# Mutating a nanobody against a Micromonosporaceae flavin reductase

The target is a flavin reductase from Micromonosporaceae, possibly a single domain of it.

Target sequence: MNALPSPGPAHVPSRPSWACAGCGAPWPCPAARTNLTGQYAERTVDLAVYLCMQLHDATGDLLRHHPDDLPGPAEFHARFVGWVRHRRQR

Starting nanobody, numbered sequentially along the chain: QVQLVQSGGGLVQAGGSLRLSCAASVRTFSRYYVGWYRQAPGKQRELVADISRSGSTNYADSGKGRFTISRDNAKNTVYLQMNRLKPEDTAVYYCHAMDQTDVDLYAWGQGTQVTVSS

Co-folded model of the target and the binder:
């Protein structure tokens, strides 16, 4: 029985590209979204604020590195924040 | 799914040159931000250069002035030209591509060893 490999890097952003350091997907990757949802639980407003801060940093990095090829603000907002479920129901 | 196949690399004397290639399996490759990363033993993987959809480029300080990234969208291929290679450029080089608007659209190439002997 082979031992499982050590865990790779955490699913955190790699700057300045904002690819996931663990898997290479655009951050927040699916694993990061799952981890953040668990970490914040029902504190969805706090999660949204954190993700807006990350969006701000990602926008700054992109402006410095590729100023002529920015994604639209709505697209970037959807990537970083738009997946957060606002489950204030029930 | 996007697959990236790398070619190039190998052993070269210091001062020499190599060109790395990264070819994609999809015709929509022009929508992708593409980067070259490298990882030396015992070090973290680091970005070397990237190229946007419009062709704008960015370079890490370690390769600035020596490395050139380019893309040929007709061939779905991105290149890294590495000139005046130094022993500290020895690493495994990986290409990476992602569509910044779709978390499912990304891939890594398989990696290629670059070894620069003194």
């Amino acid at each position: 029985m082979n031992a499982l490999p050590s865990p790779g890097p955490a699913h955190v952003p790699s700057r300045p590209s904002w690819a996931c350091a663990g898997c290479g997907a655009p951050w927040p990757c699916p694993a990061a979204r799952t981890n953040l949802t668990g970490q914040y639980a029902e504190r969805t407003v706090d999660l949204a604020v954190y993700l807006c801060m990350q969006l701000h940093d990602a926008t700054g990095d992109l402006l410095r590195h590729h100023p002529d090829d920015l994604p639209g603000p709505a697209e970037f907002h959807a990537r970083f924040v738009g997946w957060v479920r606002h489950r204030r129901q029930r | 799914q996007v697959q990236l196949v790398q070619s190039g690399g190998g052993l070269v004397q210091a001062g020499g040159s190599l060109r790395l290639s990264c070819a994609a399996s999809v015709r929509t490759f022009s929508r992708y931000y593409v980067g070259w990363y490298r990882q030396a033993p015992g070090k973290q993987r680091e970005l070397v250069a990237d190229i946007s959809r419009s062709g704008s480029t960015n370079y890490a300080d370690s390769g600035k002035g020596r490395f050139t990234i380019s893309r040929d969208n007709a061939k779905n291929t991105v290149y890294l030209q590495m000139n005046r290679l130094k022993p500290e450029d020895t690493a495994v080089y990986y290409c990476h591509a992602m569509d910044q608007t779709d978390v499912d659209l990304y891939a890594w190439g398989q990696g290629t060893q670059v070894t620069v002997s003194s």

All structures and binding effects here are model predictions, not experimental findings.

## Round 1: Y106H

Binder Y106, in CDR3, lies against target loop residues G24, A25 and P26. In a word, the prediction for Y106H is worse.

H106 keeps G24 and A25 and hydrogen bonds to the target backbone at C23 and A25, but loses P26. Binder W108 also loses its hydrogen bond to the C23 backbone. The new polar contacts probably do not make up for the surface the larger ring covers. Y106 stays.

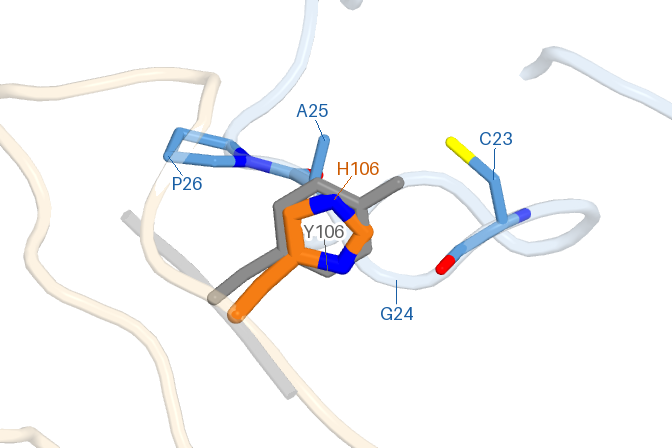
Y106H beside target C23, G24, A25 and P26, with the old side chain in gray, the new one in orange and target residues in blue. Each close-up shows one of several predicted models, with close polar atoms joined by dashes; the discussion ignores those that don't recur across predictions.

## Round 2: R53K

Binder R53, in CDR2, rests against target D69, forming a salt bridge through its side chain and a hydrogen bond through its backbone. For R53K, predicted binding is about level with the working design.

K53 retains only the backbone hydrogen bond. This suggests that the salt bridge adds little, as is common when water competes for the charges. The mutation is not carried forward.

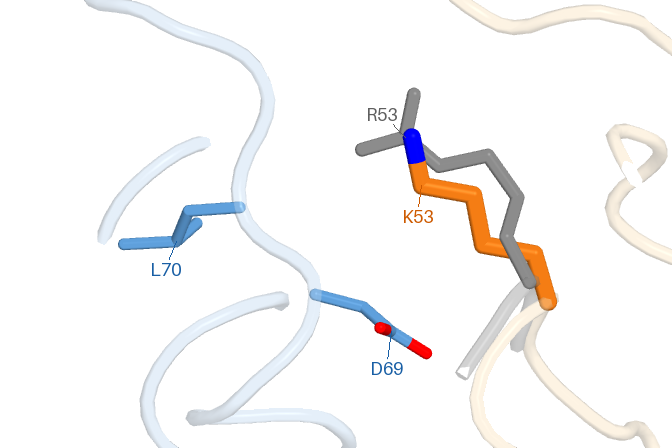
R53K with target D69 and L70.

## Round 3: H96Y

Binder H96, in CDR3, sits against target G24 and hydrogen bonds to its backbone. Should H96Y be made, recognition of the target is expected to deteriorate sharply.

The variant cannot be placed reliably on the target, so its contacts are unknown. One possibility is that histidine's particular size and hydrogen-bonding geometry suit this close approach to the target backbone. H96 stays.

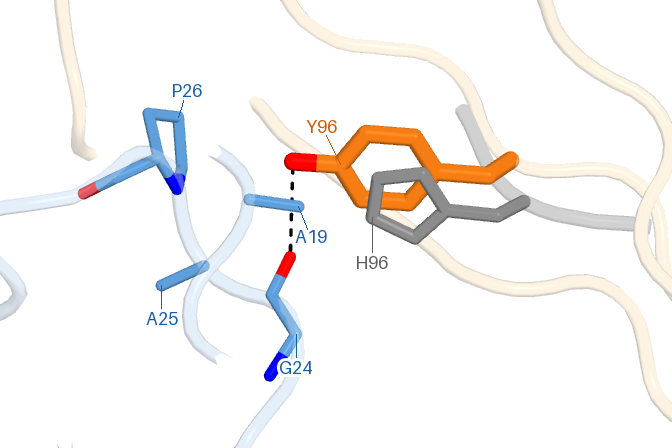
H96Y with target A19, G24, A25 and P26.

## Round 4: N58Y

Binder N58, in CDR2, touches target H65, a helix residue, and hydrogen bonds to it. Summed up in a word, the modelled result of N58Y is better.

Y58 gives up that hydrogen bond but lies against both H65 and target P16. Elsewhere, binder D50 gains a hydrogen bond to H65, binder S56 settles against target H66, and binder Q100 meets target P71. The aromatic ring likely helps by spanning a proline and a histidine from separate stretches of the target. N58Y enters the working design.

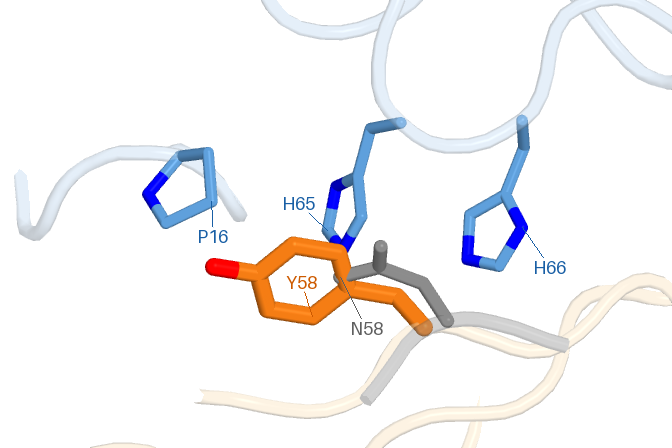
N58Y with target P16, H65 and H66.

## Round 5: S52H and Y58F

In CDR2, binder S52 nestles against target H66 and D69 and hydrogen bonds to D69, while binder Y58 spans target P16 and H65. When binding is computed for S52H with Y58F, the result is a large loss relative to the working design.

H52 keeps the serine's contacts, and F58 holds H65 but loses P16. Binder Y33 gains contact with target S17, but hydrogen bonds disappear from binder Y33 and R53 to D69, and from binder D50 to H65. A bulkier residue at 52 may disturb its neighbors, although the effects of the two mutations cannot be separated. Neither is kept.

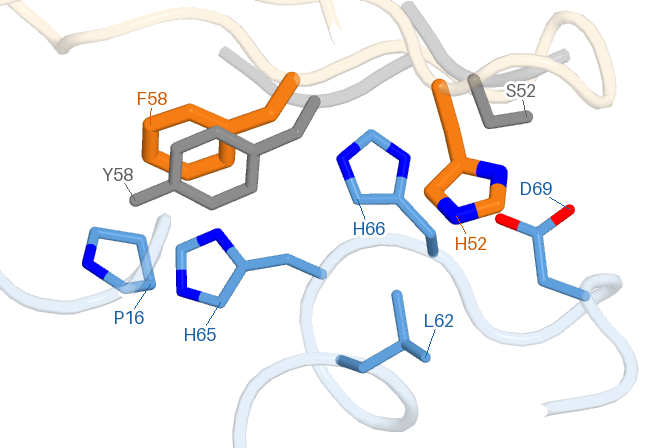
S52H and Y58F with target P16, L62, H65, H66 and D69.

## Round 6: Y106N

Binder Y106 covers target G24, A25 and P26. If Y106N is made, recognition is predicted to weaken.

N106 still touches G24 and A25 but no longer P26, and binder Q100 loses a hydrogen bond to target R79. Histidine also loses P26, which suggests that the fit of the tyrosine ring against proline is worth preserving. The working design keeps Y106.

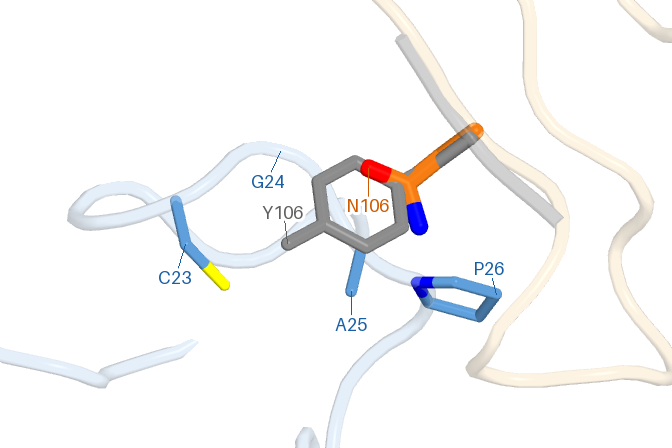
Y106N with target C23, G24, A25 and P26.

## Round 7: Y33F and Q100E

Binder Y33, in CDR1, contacts target H66 and D69 and hydrogen bonds to the D69 backbone. Binder Q100, in CDR3, touches target P71 and hydrogen bonds to target R79 through both backbone and side chain. The one-word forecast for Y33F with Q100E is worse.

F33 keeps only H66, and E100 merely grazes target P26, L62, D69, P71 and R79. Binder R53 loses its backbone hydrogen bond and close packing with D69, while binder Y106 gains target C23. A carboxylate may be poorly suited to a partly nonpolar patch near D69, even with R79 at hand, but the missing tyrosine hydroxyl could also contribute. The pair is set aside.

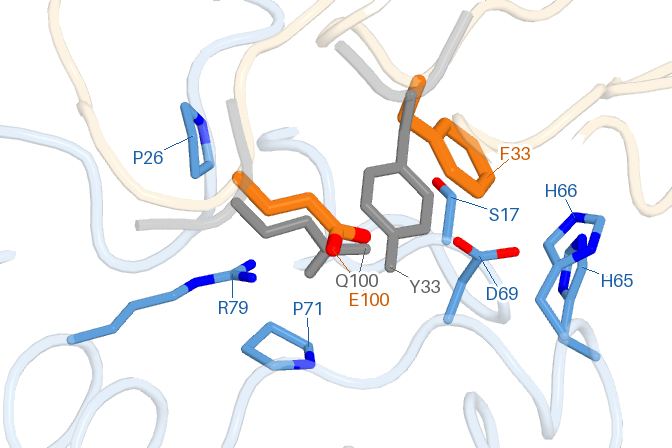
Y33F and Q100E with target S17, P26, H65, H66, D69, P71 and R79.

## Round 8: D104I

Binder D104, in CDR3, has no lasting contact with the target. Modelled binding for D104I comes out roughly at parity with the working design.

I104 does not engage the target either. Binder Y94 picks up target P5, while binder Y58 loses target P16. Swapping a charge for a hydrophobic group probably matters little because this position lies outside the contact surface. D104 stays.

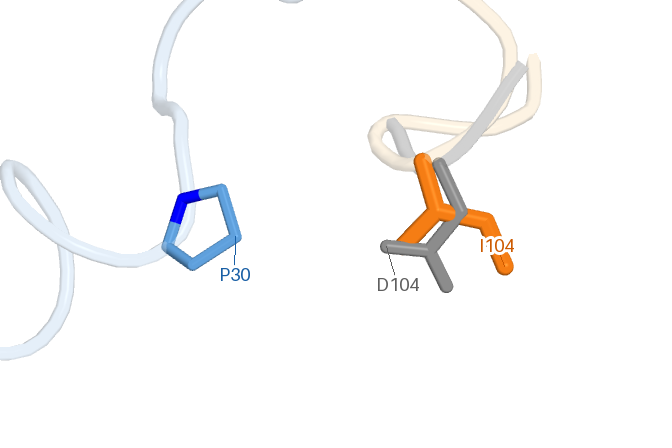
D104I with target P30.

## Round 9: Y33F and Q100L

Binder Y33 lies against target H66 and D69 and hydrogen bonds to the D69 backbone; binder Q100 touches target P71 and hydrogen bonds to target R79. Should Y33F and Q100L be made together, recognition is predicted to improve.

F33 loses the hydrogen bond but stays against H66 and D69. L100 contacts target L62 as well as P71 and keeps the backbone hydrogen bond to R79. Binder M98 gains target S17, and binder D50 loses its bond to target H65.

This variant differs from that of round 7 only at position 100, so leucine is favored over glutamate there, probably because it matches the nonpolar surface of L62 and P71. The effect of Y33F alone remains unknown. Both mutations join the working design.

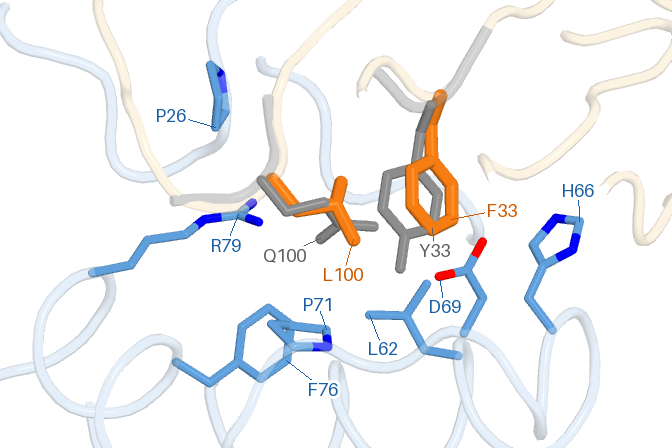
Y33F and Q100L with target P26, L62, H66, D69, P71, F76 and R79.

## Round 10: Y106H

In the updated working design, binder Y106 still rests on target G24, A25 and P26. In a word, Y106H is computed to be worse.

H106 touches G24 and A25 and hydrogen bonds to the A25 backbone, but P26 is again lost. As in round 1, a polar contact appears to be a poor trade for covering the proline. Y106 is retained.

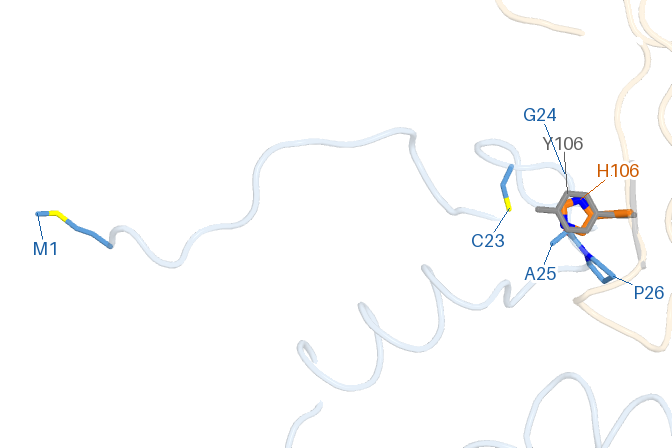
Y106H with target M1, C23, G24, A25 and P26.

## Round 11: D50N

Binder D50, in CDR2, hydrogen bonds to target H66. With D50N, predicted binding shows a gain over the working design.

N50 also hydrogen bonds to H66. Binder S54 now leans on target D69, while binder S56 sits less closely against H66. These small shifts do not clearly explain the gain. Plausibly, a neutral amide is easier to bury and removes a negative charge from a region facing the acidic D69. D50N is carried forward.

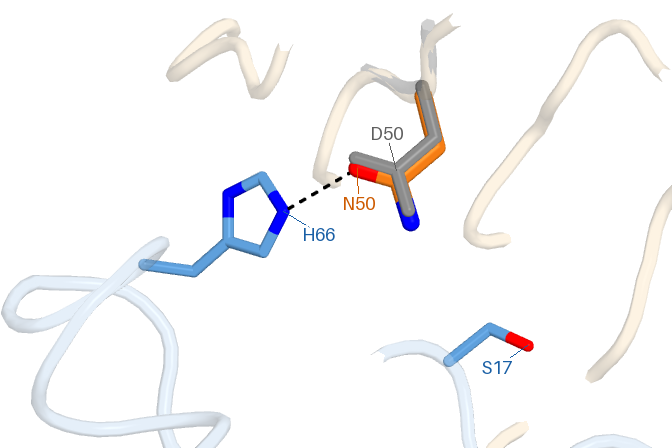
D50N with target S17 and H66.

## Round 12: S52R

Binder S52 fits against target H66 and D69, with a hydrogen bond to D69. If S52R is introduced, recognition is expected to fall steeply.

No dependable bound arrangement emerges for this variant. Arginine could in principle pair with D69, but its long side chain probably cannot fit where serine sits. S52 stays.

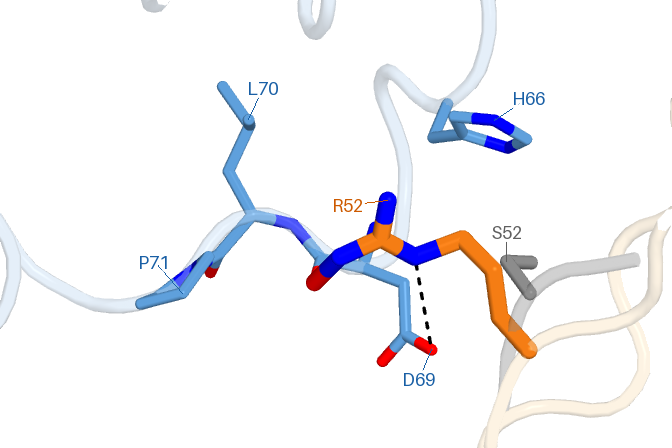
S52R with target H66, D69, L70 and P71.

## Round 13: Y106L

The ring of binder Y106 lies along target G24, A25 and P26. Put briefly, the prediction for Y106L is far worse.

The modelled complex is too uncertain to show what L106 touches. Taken with histidine and asparagine, leucine suggests that this loop needs a broad aromatic face and that hydrophobicity alone is insufficient. The mutation is dropped.

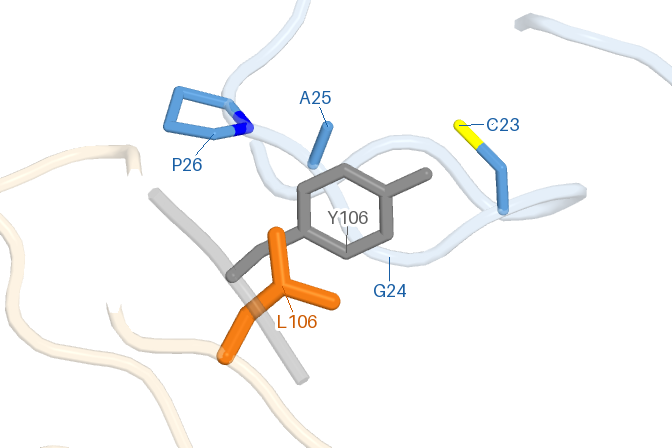
Y106L with target C23, G24, A25 and P26.

## Round 14: S52K

Binder S52 contacts target H66 and D69 and offers its hydroxyl to D69. Computed binding for S52K shows a large loss against the working design.

K52 touches both residues but hydrogen bonds to H66 instead of D69. Binder F33 loses target L62 and D69, and binder framework residue L47 loses target P16, although binder T101 gains target P71. Every variant with a larger residue at 52 fares much worse, so crowding is the likely cause. S52 remains.

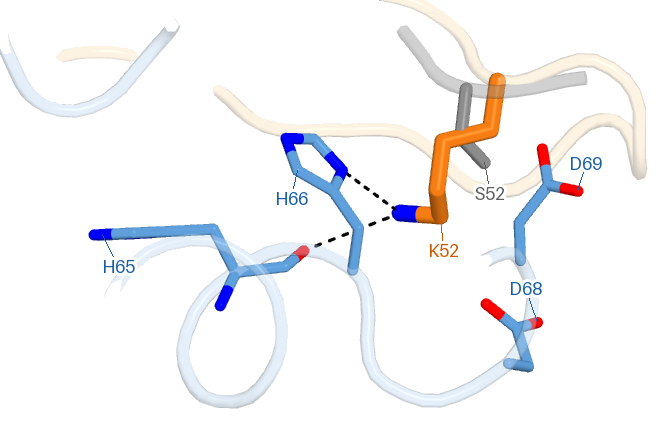
S52K with target H65, H66, D68 and D69.

## Round 15: M98Y

Binder M98, in CDR3, lies across target S17, A19 and P26. Should M98Y be made, modelled recognition declines.

Y98 keeps P26 and hydrogen bonds to the S17 backbone, but loses the close fit against S17 and A19. Binder R53 and S54 gain hydrogen bonds to target D69, though S54 no longer leans on it, and binder L100 reaches target F76. Flexible methionine may follow this surface better than a rigid ring, enough to outweigh the added bonds. M98 stays.

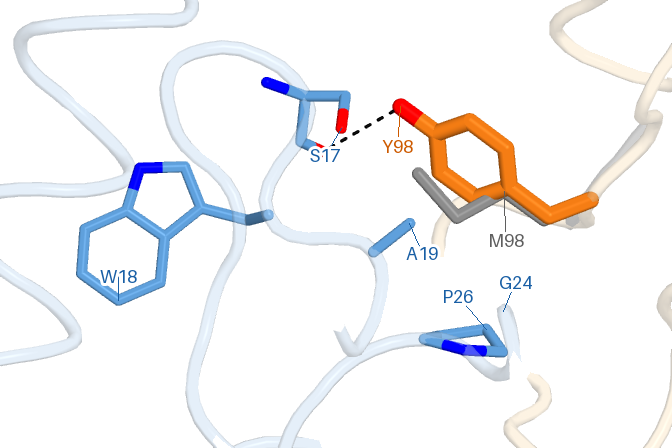
M98Y with target S17, W18, A19, G24 and P26.

## Round 16: T57F and H96D

Binder T57, in CDR2, only brushes target H65 and H66, while binder H96 contacts target G24 and hydrogen bonds to its backbone. In short, T57F with H96D is predicted to be much worse.

The variant has no trustworthy placement on the target, and neither mutation is tested alone. The similar result for H96Y makes loss of the histidine a reasonable suspect, but T57F may contribute. Neither is kept.

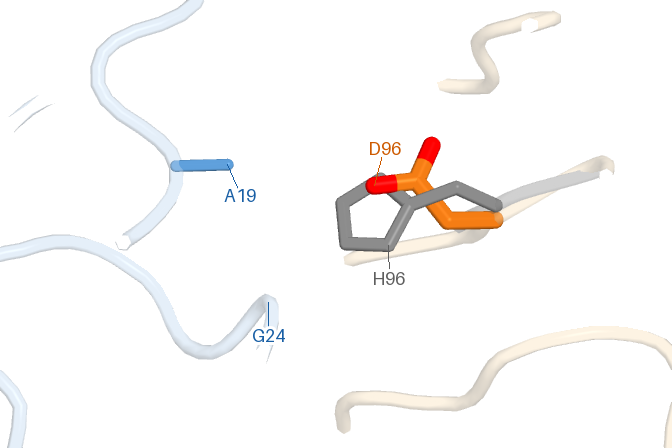
H96D, laid onto the earlier design's pose, with target A19 and G24.

## The final design and what the target wants

The best design carries Y33F, D50N, N58Y and Q100L. Its predicted binding is far better than that of the starting nanobody, and its interface is modelled with confidence.

Final sequence: QVQLVQSGGGLVQAGGSLRLSCAASVRTFSRYFVGWYRQAPGKQRELVANISRSGSTYYADSGKGRFTISRDNAKNTVYLQMNRLKPEDTAVYYCHAMDLTDVDLYAWGQGTQVTVSS

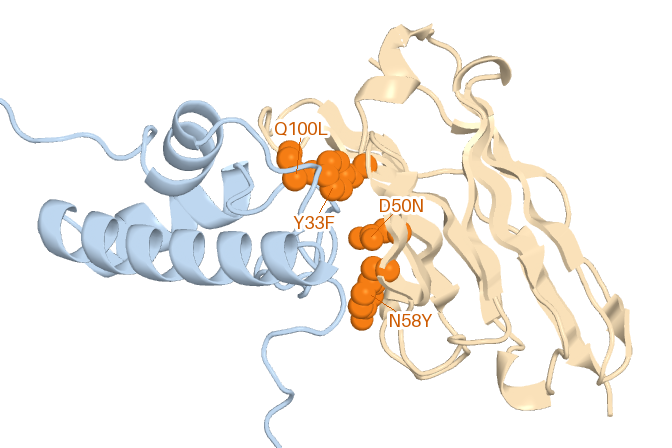
The whole final complex, with the target in pale blue, the binder in pale orange and the side chains that differ from the start as orange spheres.

Around target H65, H66 and D69, the predictions favor compact, neutral polar residues flanked by aromatic rings. Binder N50, S52, S54 and S56 supply hydrogen bonds, F33 covers target L62, H66 and D69, and Y58 bridges target P16 and H65. Binder position 53 accepts arginine or lysine, both of which keep the backbone bond to D69.

Along the target stretch from S17 to P26, they favor histidine at binder position 96, flexible methionine at 98 and the broad ring of tyrosine at 106, supported by framework Y37 and W108. Against target L62 and P71, they favor nonpolar leucine at binder position 100, tested alongside F33.

On the binder, the predictions argue against bulky residues at 52, negative charge at 50 or 100, tyrosine at 98, replacing H96 and shrinking Y106. At 98 and 106, an added hydrogen bond does not appear to repay the loss of a close side-chain fit.